Engineer: This site mixes aromatic rings and prolines with charged arginines, so a binder has to cover greasy surfaces while giving polar groups suitable partners. The target is a PadR-like family transcriptional regulator from Sphingomonadales, and the binder is an antibody Fv.

Target: MRKARAPSKATRSALISLLNASEGKYGYEIMREAGIGPGTLYPMLARLEDQEILVSRWQEASVEGRPPRHIYELTKTGRIFAQSLVDATHLAPAPQLKPKSA

Starting design: VH: QVQLQESGPGLVKPSQTLSLTCSFSGFSLSTDDSELGWIRQPSGKGLEWLAHIFEAEMIDYNPSLKSRLTISKDTSKNQVSLKITSVTAADTAVYFCAHAEGVWFIAYYWGQGTLVTVSS VL: DIQMTQSTSSLSASVGDRVTITCRASQSVGNSLNWYQQKPGKAVKLLIYYSTKLSSGVPSRFSGSGSGTDYTLTISSLQQEDFATYFCQQGNYAYLTFGQGTKLEIK

Predicted structure:
């Protein structure tokens, strides 16, 4: 079957935001860079985590009175996938990474 | 110290527009990464999310009510407002504003609520 | 659209009891599940966020557990001030939804 479908514009933008991070990003940073609201972003991040495209962890707040932050980071597989989206956007037809199913 | 205070009209007649304001201190809309939202509770019933706003362009509304809702913020006054058009008795509820930081909508700070009654 | 179901609408218990309140999501919510306490005429308080994490200032007798679709709030030794209604809430899918609430009453 399996020609993988291109992710939505919102999903592509969120993945590219995370690709540019060396140590992960907070949800607010991703929302700002991708231009999407929390009602769209957080379900998307949950699906991507279920697919093992990203992982998340809690970072303790250093300032009293602020809640901890949830940091999202691409997995190794997720970085390869996100990079293939960037390469396809730059359009040179070689080399394409095609998502595969076994 | 984060504090939120709802302000509303108390009584509104059917078909009018309900306007609510949340005033807050202990953070700034212009410099803090935070979400603000509105939740309501009809008497003896559960909680219903209405809307939240992160930035002026990043707004989500409850889809069942979307056509009647407008959320906005005024950073110079440190306020967030909600309007509900064409109100009916079903809009009678306690209205809460809530504040989230650092994560998607975890309502970490709530106001005390303001009762709005829709009655002739 | 995700439904959050609290199968018990009212629960009676005595001071000192261990109390467990359950919440089930119609789909996995990826640990993005919060618990709130509400008393009549008072502001809602966040107790537990992200399934297991205790909110600041909440007594350690409160704990949360679960994953996927099934979540619990536990009060290890019920105190008189814990007499309240408890709501679960998911924020993992499109629109925030709350459970119907479980009213905890002293008997």
């Amino acid at each position: 079957m399996r020609k993988a479908r291109a992710p939505s514009k919102a999903t592509r933008s969120a993945l590219i935001s995370l690709l540019n991070a060396s140590e992960g990003k907070y949800g607010y940073e991703i929302m700002r860079e991708a231009g999407i609201g929390p009602g769209t972003l957080y379900p998307m991040l949950a699906r991507l985590e279920d697919q093992e495209i990203l992982v998340s962890r809690w970072q303790e707040a250093s300032v009293e009175g602020r809640p901890p932050r949830h940091i999202y980071e691409l997995t190794k597989t997720g970085r390869i996938f996100a990079q293939s989206l960037v390469d396809a956007t730059h359009l040179a037809p070689a080399p394409q990474l095609k998502p595969k199913s076994a | 110290q984060v504090q939120l205070q709802e302000s509303g009209p108390g009584l509104v007649k059917p078909s009018q527009t309900l306007s609510l304001t949340c005033s807050f201190s202990g953070f700034s809309l212009s410099t803090d990464d935070s979400e603000l939202g509105w939740i309501r509770q009809p008497s003896g019933k559960g909680l219903e999310w209405l809307a939240h706003i992160f930035e002026a362009e990043m707004i989500d509304y409850n889809p069942s009510l979307k056509s009647r809702l407008t959320i906005s913020k005024d950073t110079s006054k440190n306020q967030v407002s909600l309007k509900i058009t064409s109100v009916t008795a079903a809009d009678t509820a306690v209205y809460f504003c809530a504040h989230a930081e650092g994560v998607w909508f975890i309502a970490y700070y709530w106001g005390q609520g303001t009762l709005v009654t829709v009655s002739s | 659209d995700i439904q959050m179901t609290q199968s018990t609408s009212s629960l009676s218990a005595s001071v000192g009891d261990r109390v467990t309140i359950t919440c089930r999501a119609s789909q996995s919510v990826g640990n993005s599940l919060n618990w709130y306490q509400q008393k009549p005429g008072k502001a809602v308080k966040l107790l537990i966020y992200y399934s297991t994490k205790l909110s600041s200032g909440v007594p350690s007798r409160f704990s949360g557990s679960g994953s996927g679709t099934d979540y619990t709030l536990t009060i290890s030794s019920l105190q008189q001030e814990d007499f309240a209604t408890y709501f679960c809430q998911q924020g993992n899918y499109a629109y925030l939804t709350f459970g119907q609430g479980t009213k905890l009453e002293i008997k």

Analyst: Every structure and binding effect here is computed, and none is measured. The prefixes H: and L: mark the antibody's heavy and light chains, and unprefixed residues belong to the target. Numbering is sequential along each chain.

Engineer: The first round is H:Val103→Ala in CDR-H3, where valine touches Trp58, Arg69 and His70. What happens?

Analyst: The calculation favors it, and it becomes the current lead. Alanine keeps the Trp58 contact and its backbone hydrogen-bonds to Tyr28, while H:Gly102 gains a backbone-to-backbone hydrogen bond with His70. A smaller side chain probably lets the loop settle closer.

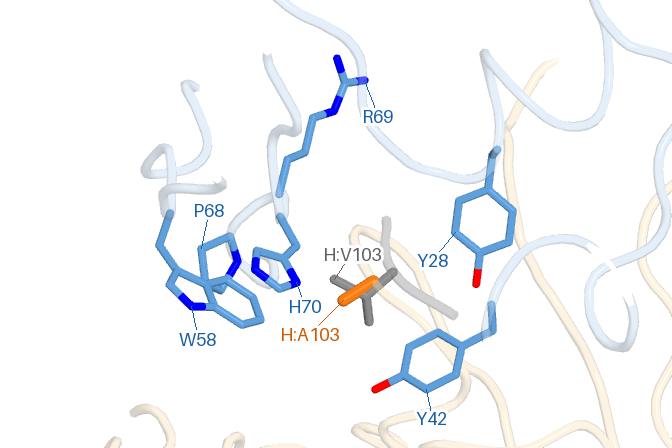
H:Val103→Ala, with the old side chain gray, the new one orange, and target residues including Tyr28, Trp58 and His70 blue. Only one of the repeated predictions is pictured each time, with dashes for its possible hydrogen bonds; only those that persist from model to model count as bonds in the text.

Engineer: What about L:Ser32→Tyr in CDR-L1? The serine has no lasting contact with the target.

Analyst: The result is about level, so serine stays. Tyrosine meets Ala46 and His70 and hydrogen-bonds to Glu49 and Tyr72, but this may only repay the cost of taking those polar groups out of water.

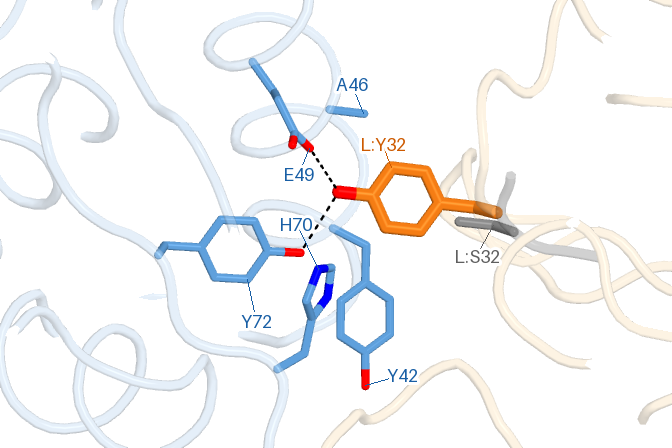
L:Ser32→Tyr with Ala46, Glu49, His70 and Tyr72.

Engineer: Next, H:Phe54→Tyr comes with L:Tyr49→Trp. The CDR-H2 phenylalanine lies against Tyr28 and Met31, and the framework tyrosine against Trp58 and Pro68.

Analyst: The pair is strongly disfavored and dropped. H:Tyr54 shifts to Pro38, while L:Trp49 keeps the same partners. Hydrogen bonds from H:Asp33 to Tyr26 and H:Gly102 to His70 disappear. Added bulk may disturb the fit, though this round cannot say which edit is responsible.

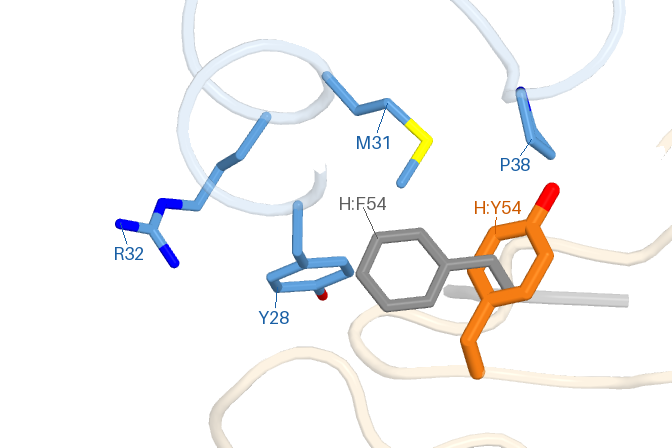
H:Phe54→Tyr with Tyr28, Met31, Arg32 and Pro38.

Engineer: And L:Asn92→Leu? This CDR-L3 asparagine only grazes Tyr42, Pro43 and Ala46.

Analyst: Leucine is favored and joins the current lead. Its own contacts are just as faint, but L:Tyr93 now rests on Pro43, while H:Asp60 loses its hydrogen bond to the Gly39 backbone. The benefit may be indirect, through how the loop sits.

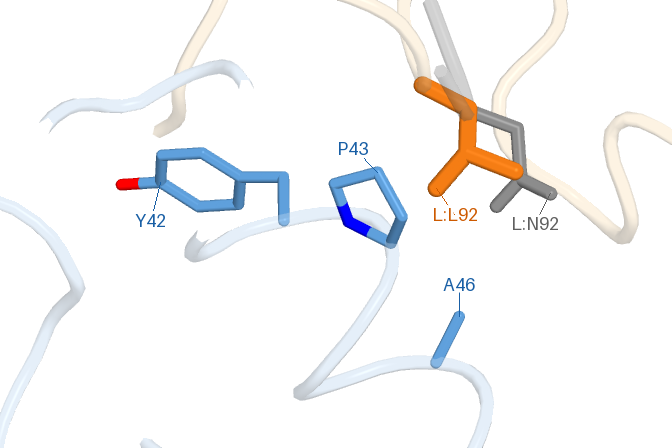
L:Asn92→Leu with Tyr42, Pro43 and Ala46.

Engineer: H:Ala103 touches Trp58. How does H:Ala103→Phe fare?

Analyst: The calculation disfavors it, so alanine remains. The ring reaches Tyr42, His70 and Tyr72, but the backbone bond between H:Gly102 and His70 is lost. A large side chain seems to prop the loop away from that strand.

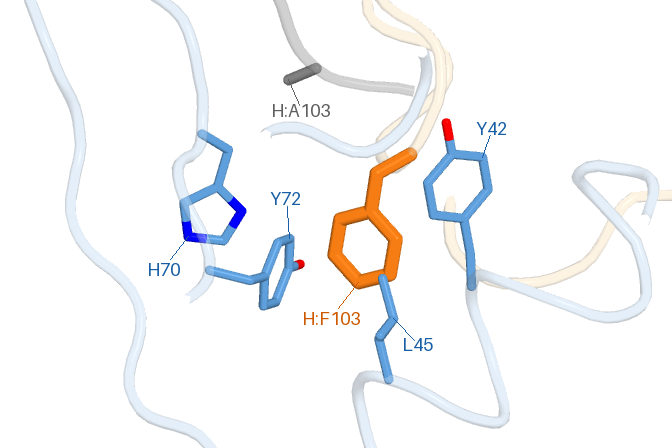
H:Ala103→Phe with Tyr42, His70 and Tyr72, the old binder overlaid on the new pose.

Engineer: Now H:Phe54→Tyr comes alone, changing the ring beside Tyr28 and Met31.

Analyst: It makes little difference and is not kept. The ring again moves to Pro38, apparently an even trade. That casts suspicion on L:Tyr49→Trp in the earlier pair.

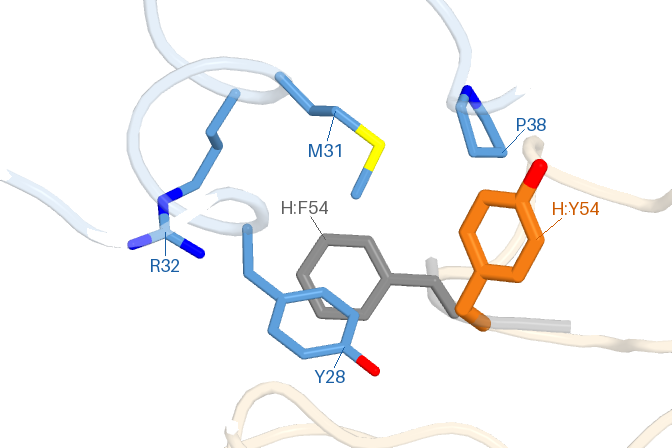
H:Phe54→Tyr alone, with Tyr28, Met31 and Pro38.

Engineer: What of H:Asp32→Glu with H:Tyr108→Phe? The CDR-H1 aspartate hardly reaches Arg66, and the CDR-H3 tyrosine covers Pro67 and Pro68.

Analyst: Together they are favored, and both enter the current lead. Glutamate forms a salt bridge with Arg66, plausibly helped by its extra methylene. Phenylalanine covers both prolines without needing a hydroxyl. Neither edit can be credited separately.

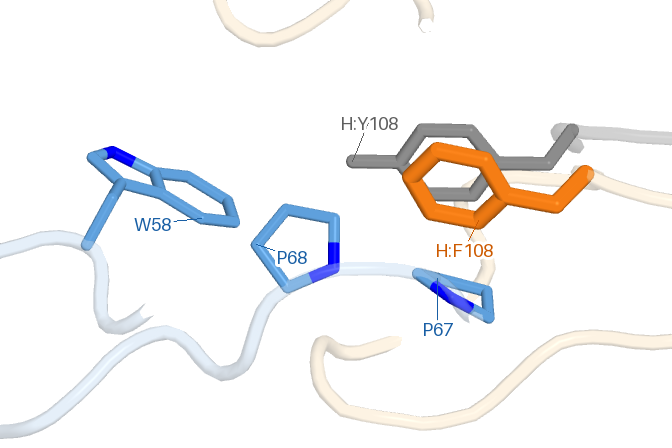
H:Tyr108→Phe with Trp58, Pro67 and Pro68.

Engineer: Then come H:Phe105→Met and L:Ala94→Val. The CDR-H3 phenylalanine has no persistent target contact, and the CDR-L3 alanine just brushes Gly39.

Analyst: This combination is disfavored, and neither edit is kept. Valine sits against Gly39, while methionine finds no steady partner. The contacts do not explain the setback.

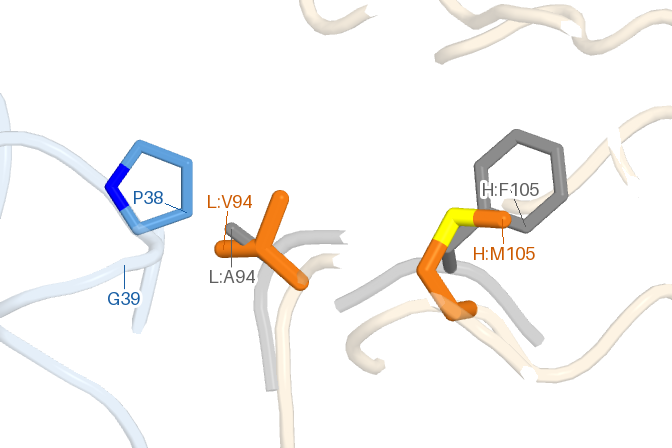
L:Ala94→Val and H:Phe105→Met with Pro38 and Gly39.

Engineer: How about H:Asp33→Tyr with L:Tyr50→Pro? The aspartate lies against Tyr26 and Tyr28, hydrogen-bonds to Tyr26 and pairs with Arg32. The CDR-L2 tyrosine touches Trp58 and His70.

Analyst: The calculation disfavors them heavily, so the current lead stands. H:Tyr33 contacts Tyr26, Tyr28, Glu29 and Arg32, but without the salt bridge or hydrogen bond. L:Pro50 has a backbone hydrogen bond to Trp58 in place of the ring contacts. Losing either the charge or the aromatic cover could be costly.

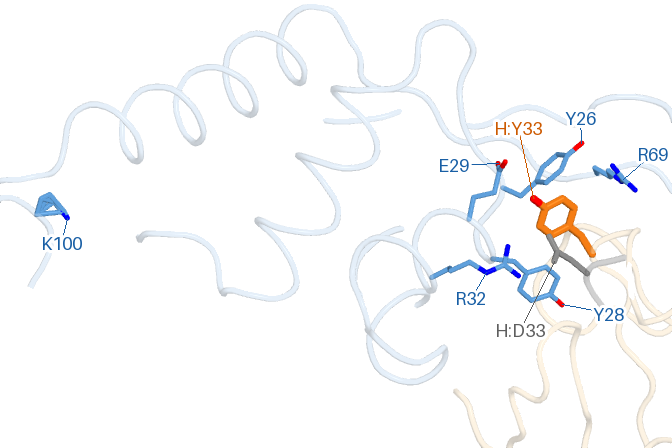
H:Asp33→Tyr with Tyr26, Tyr28, Glu29 and Arg32.

Engineer: H:Ala103 sits against Trp58, with its backbone bonded to Tyr28. What does H:Ala103→Glu do?

Analyst: It is disfavored by a wide margin, and alanine stays. Glutamate touches Tyr42, Trp58 and His70 and hydrogen-bonds to His70 and Tyr72, yet H:Glu32 loses Arg66 and H:Asp33 loses Tyr26. Fitting a longer, charged group among these rings probably costs hydration and displaces the heavy chain.

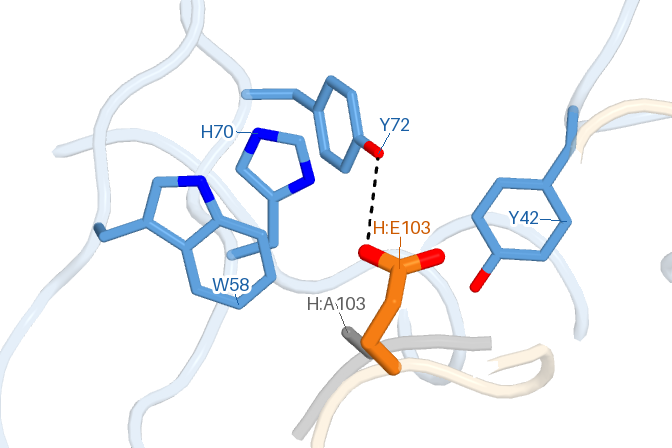
H:Ala103→Glu with Tyr42, Trp58, His70 and Tyr72.

Engineer: This round pairs H:Ile106→Tyr in CDR-H3 with L:Lys53→Tyr in CDR-L2. The isoleucine skims Trp58, and the lysine lies against it.

Analyst: The pair is strongly disfavored and set aside. Both tyrosines contact Trp58 and other contacts appear elsewhere, but H:Phe108 leaves Pro68 and H:Asp33 no longer rests against Tyr26. The added rings may crowd Trp58, though their separate effects are unknown.

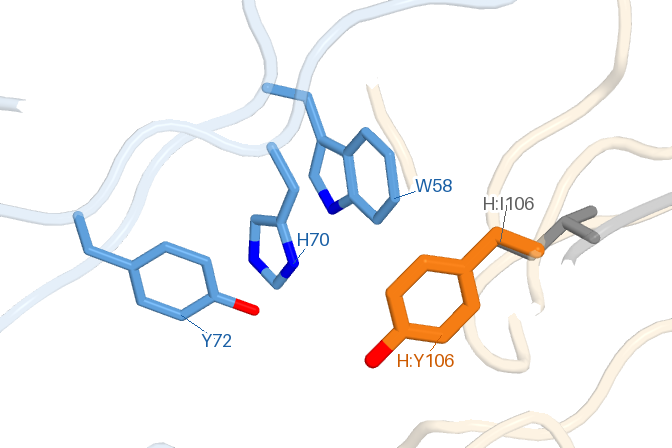
H:Ile106→Tyr with Trp58, His70 and Tyr72.

Engineer: And H:Phe27→Gln, in CDR-H1? The phenylalanine makes only glancing contact with Arg66.

Analyst: The calculation disfavors glutamine, so it is left out. It lies along Arg66 and hydrogen-bonds to it, but the H:Glu32 salt bridge and the bond from H:Asp33 to Tyr26 vanish. A neutral partner may be displacing a charged one, or the ring may have supported the loop.

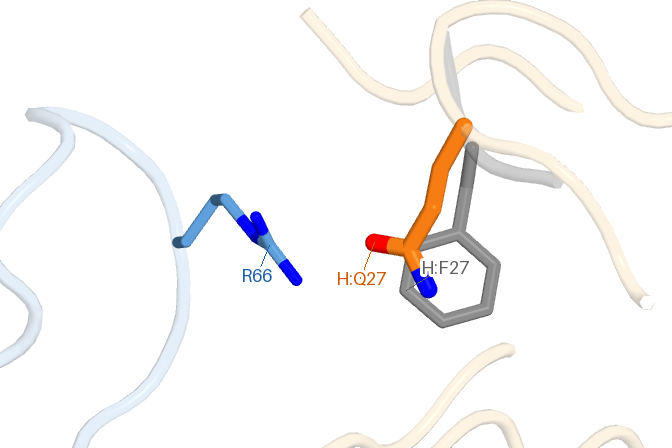
H:Phe27→Gln with Arg66.

Engineer: What happens with L:Tyr49→Trp alone, where tyrosine meets Trp58 and Pro68?

Analyst: It is sharply disfavored, and tyrosine stays. Tryptophan touches the same residues, so the contacts give no explanation, although its larger ring may fit poorly. This edit could by itself account for the earlier result with H:Phe54→Tyr.

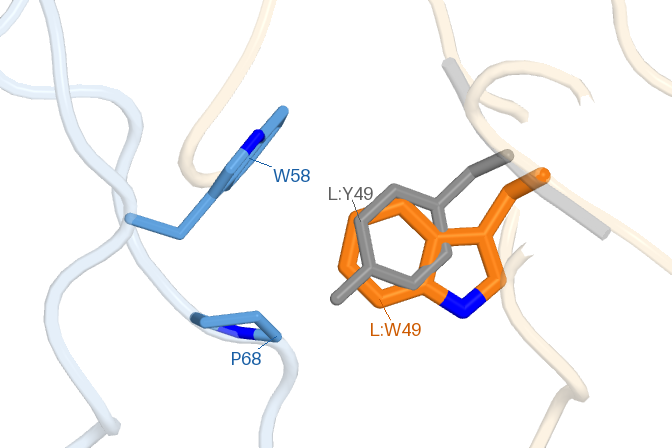
L:Tyr49→Trp with Trp58 and Pro68.

Engineer: Next are H:Phe54→Trp and H:Glu55→Asp. The phenylalanine touches Tyr28 and Met31, and the glutamate pairs with Arg32.

Analyst: The calculation has no real preference, and the current lead is unchanged. Tryptophan adds Pro38, while aspartate keeps Arg32 and hydrogen-bonds to Tyr28. However, H:Asp33 switches from Arg32 to Arg69, H:Glu32 loses Arg66, and H:Glu35 loses its hydrogen bond to Tyr28. Gains and losses appear to cancel.

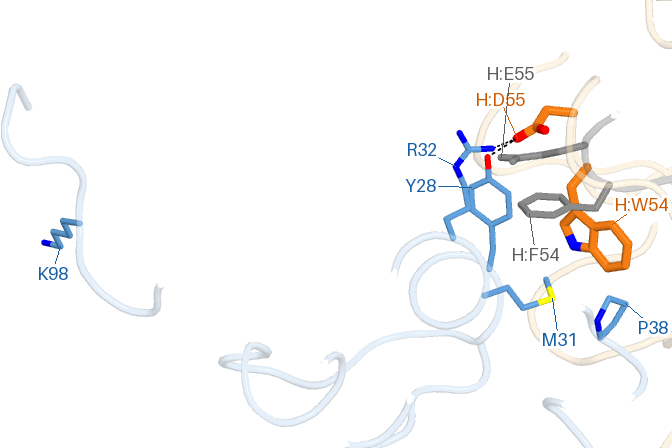
H:Phe54→Trp and H:Glu55→Asp with Tyr28, Met31, Arg32 and Pro38.

Engineer: What if H:Phe54→Trp, at that same Tyr28 and Met31 patch, comes with H:Glu101→Tyr? This CDR-H3 glutamate forms a salt bridge with Arg66 and touches Pro67.

Analyst: That version is disfavored and is not carried forward. Tryptophan contacts Tyr28 and Pro38. Tyrosine lies against Arg66, Pro67 and Arg69 and hydrogen-bonds to Arg69, but cannot keep the salt bridge, and H:Asp33 loses its bonds to Tyr26 and Arg32. The missing charge is a plausible cause, though it is not tested alone.

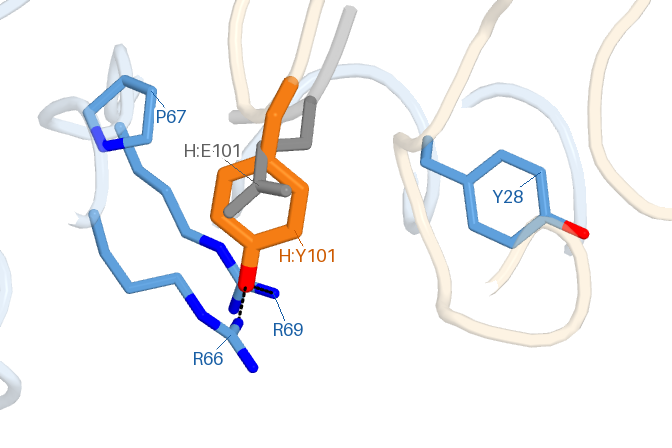
H:Glu101→Tyr with Tyr28, Arg66, Pro67 and Arg69.

Engineer: Which design comes out best overall?

Analyst: The one carrying H:Val103→Ala, L:Asn92→Leu, H:Asp32→Glu and H:Tyr108→Phe. The calculation strongly favors it over the start and predicts its interface with confidence.

Final design: VH: QVQLQESGPGLVKPSQTLSLTCSFSGFSLSTEDSELGWIRQPSGKGLEWLAHIFEAEMIDYNPSLKSRLTISKDTSKNQVSLKITSVTAADTAVYFCAHAEGAWFIAFYWGQGTLVTVSS VL: DIQMTQSTSSLSASVGDRVTITCRASQSVGNSLNWYQQKPGKAVKLLIYYSTKLSSGVPSRFSGSGSGTDYTLTISSLQQEDFATYFCQQGLYAYLTFGQGTKLEIK

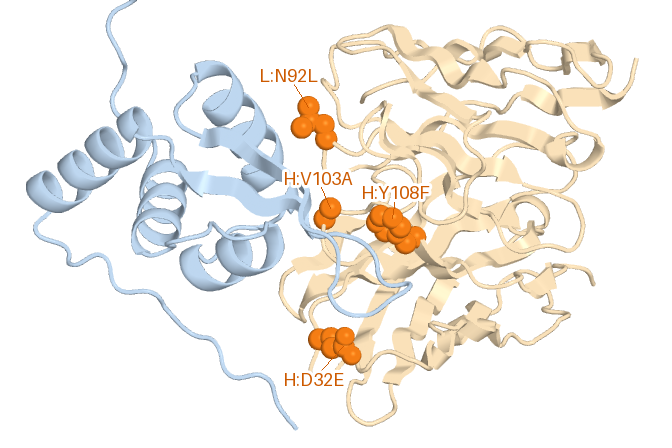
The final complex, with the target pale blue, the binder pale orange and side chains that differ from the start as orange spheres.

Engineer: So what does this target want from a binder?

Analyst: The predictions favor acidic side chains facing its arginines: H:Glu32 and H:Glu101 at Arg66, and H:Asp33 and H:Glu55 at Arg32. They favor small H:Ala103, with the CDR-H3 backbone bonding to Tyr28 and His70. Aromatic rings supply much of the nonpolar contact, with H:Phe108 over Pro67 and Pro68, L:Tyr49 and L:Tyr50 against Trp58, and H:Trp104 on Pro38 and Tyr42. H:Phe54 appears to tolerate other aromatics, and L:Leu92 is preferred at the rim.

The predictions argue against bulk or negative charge in place of H:Ala103, tryptophan in place of L:Tyr49, and glutamine in place of H:Phe27. Paired edits also caution, less conclusively, against adding rings around Trp58 or removing the acids. New contacts often bring no predicted gain when existing hydrogen bonds and salt bridges are lost along the way.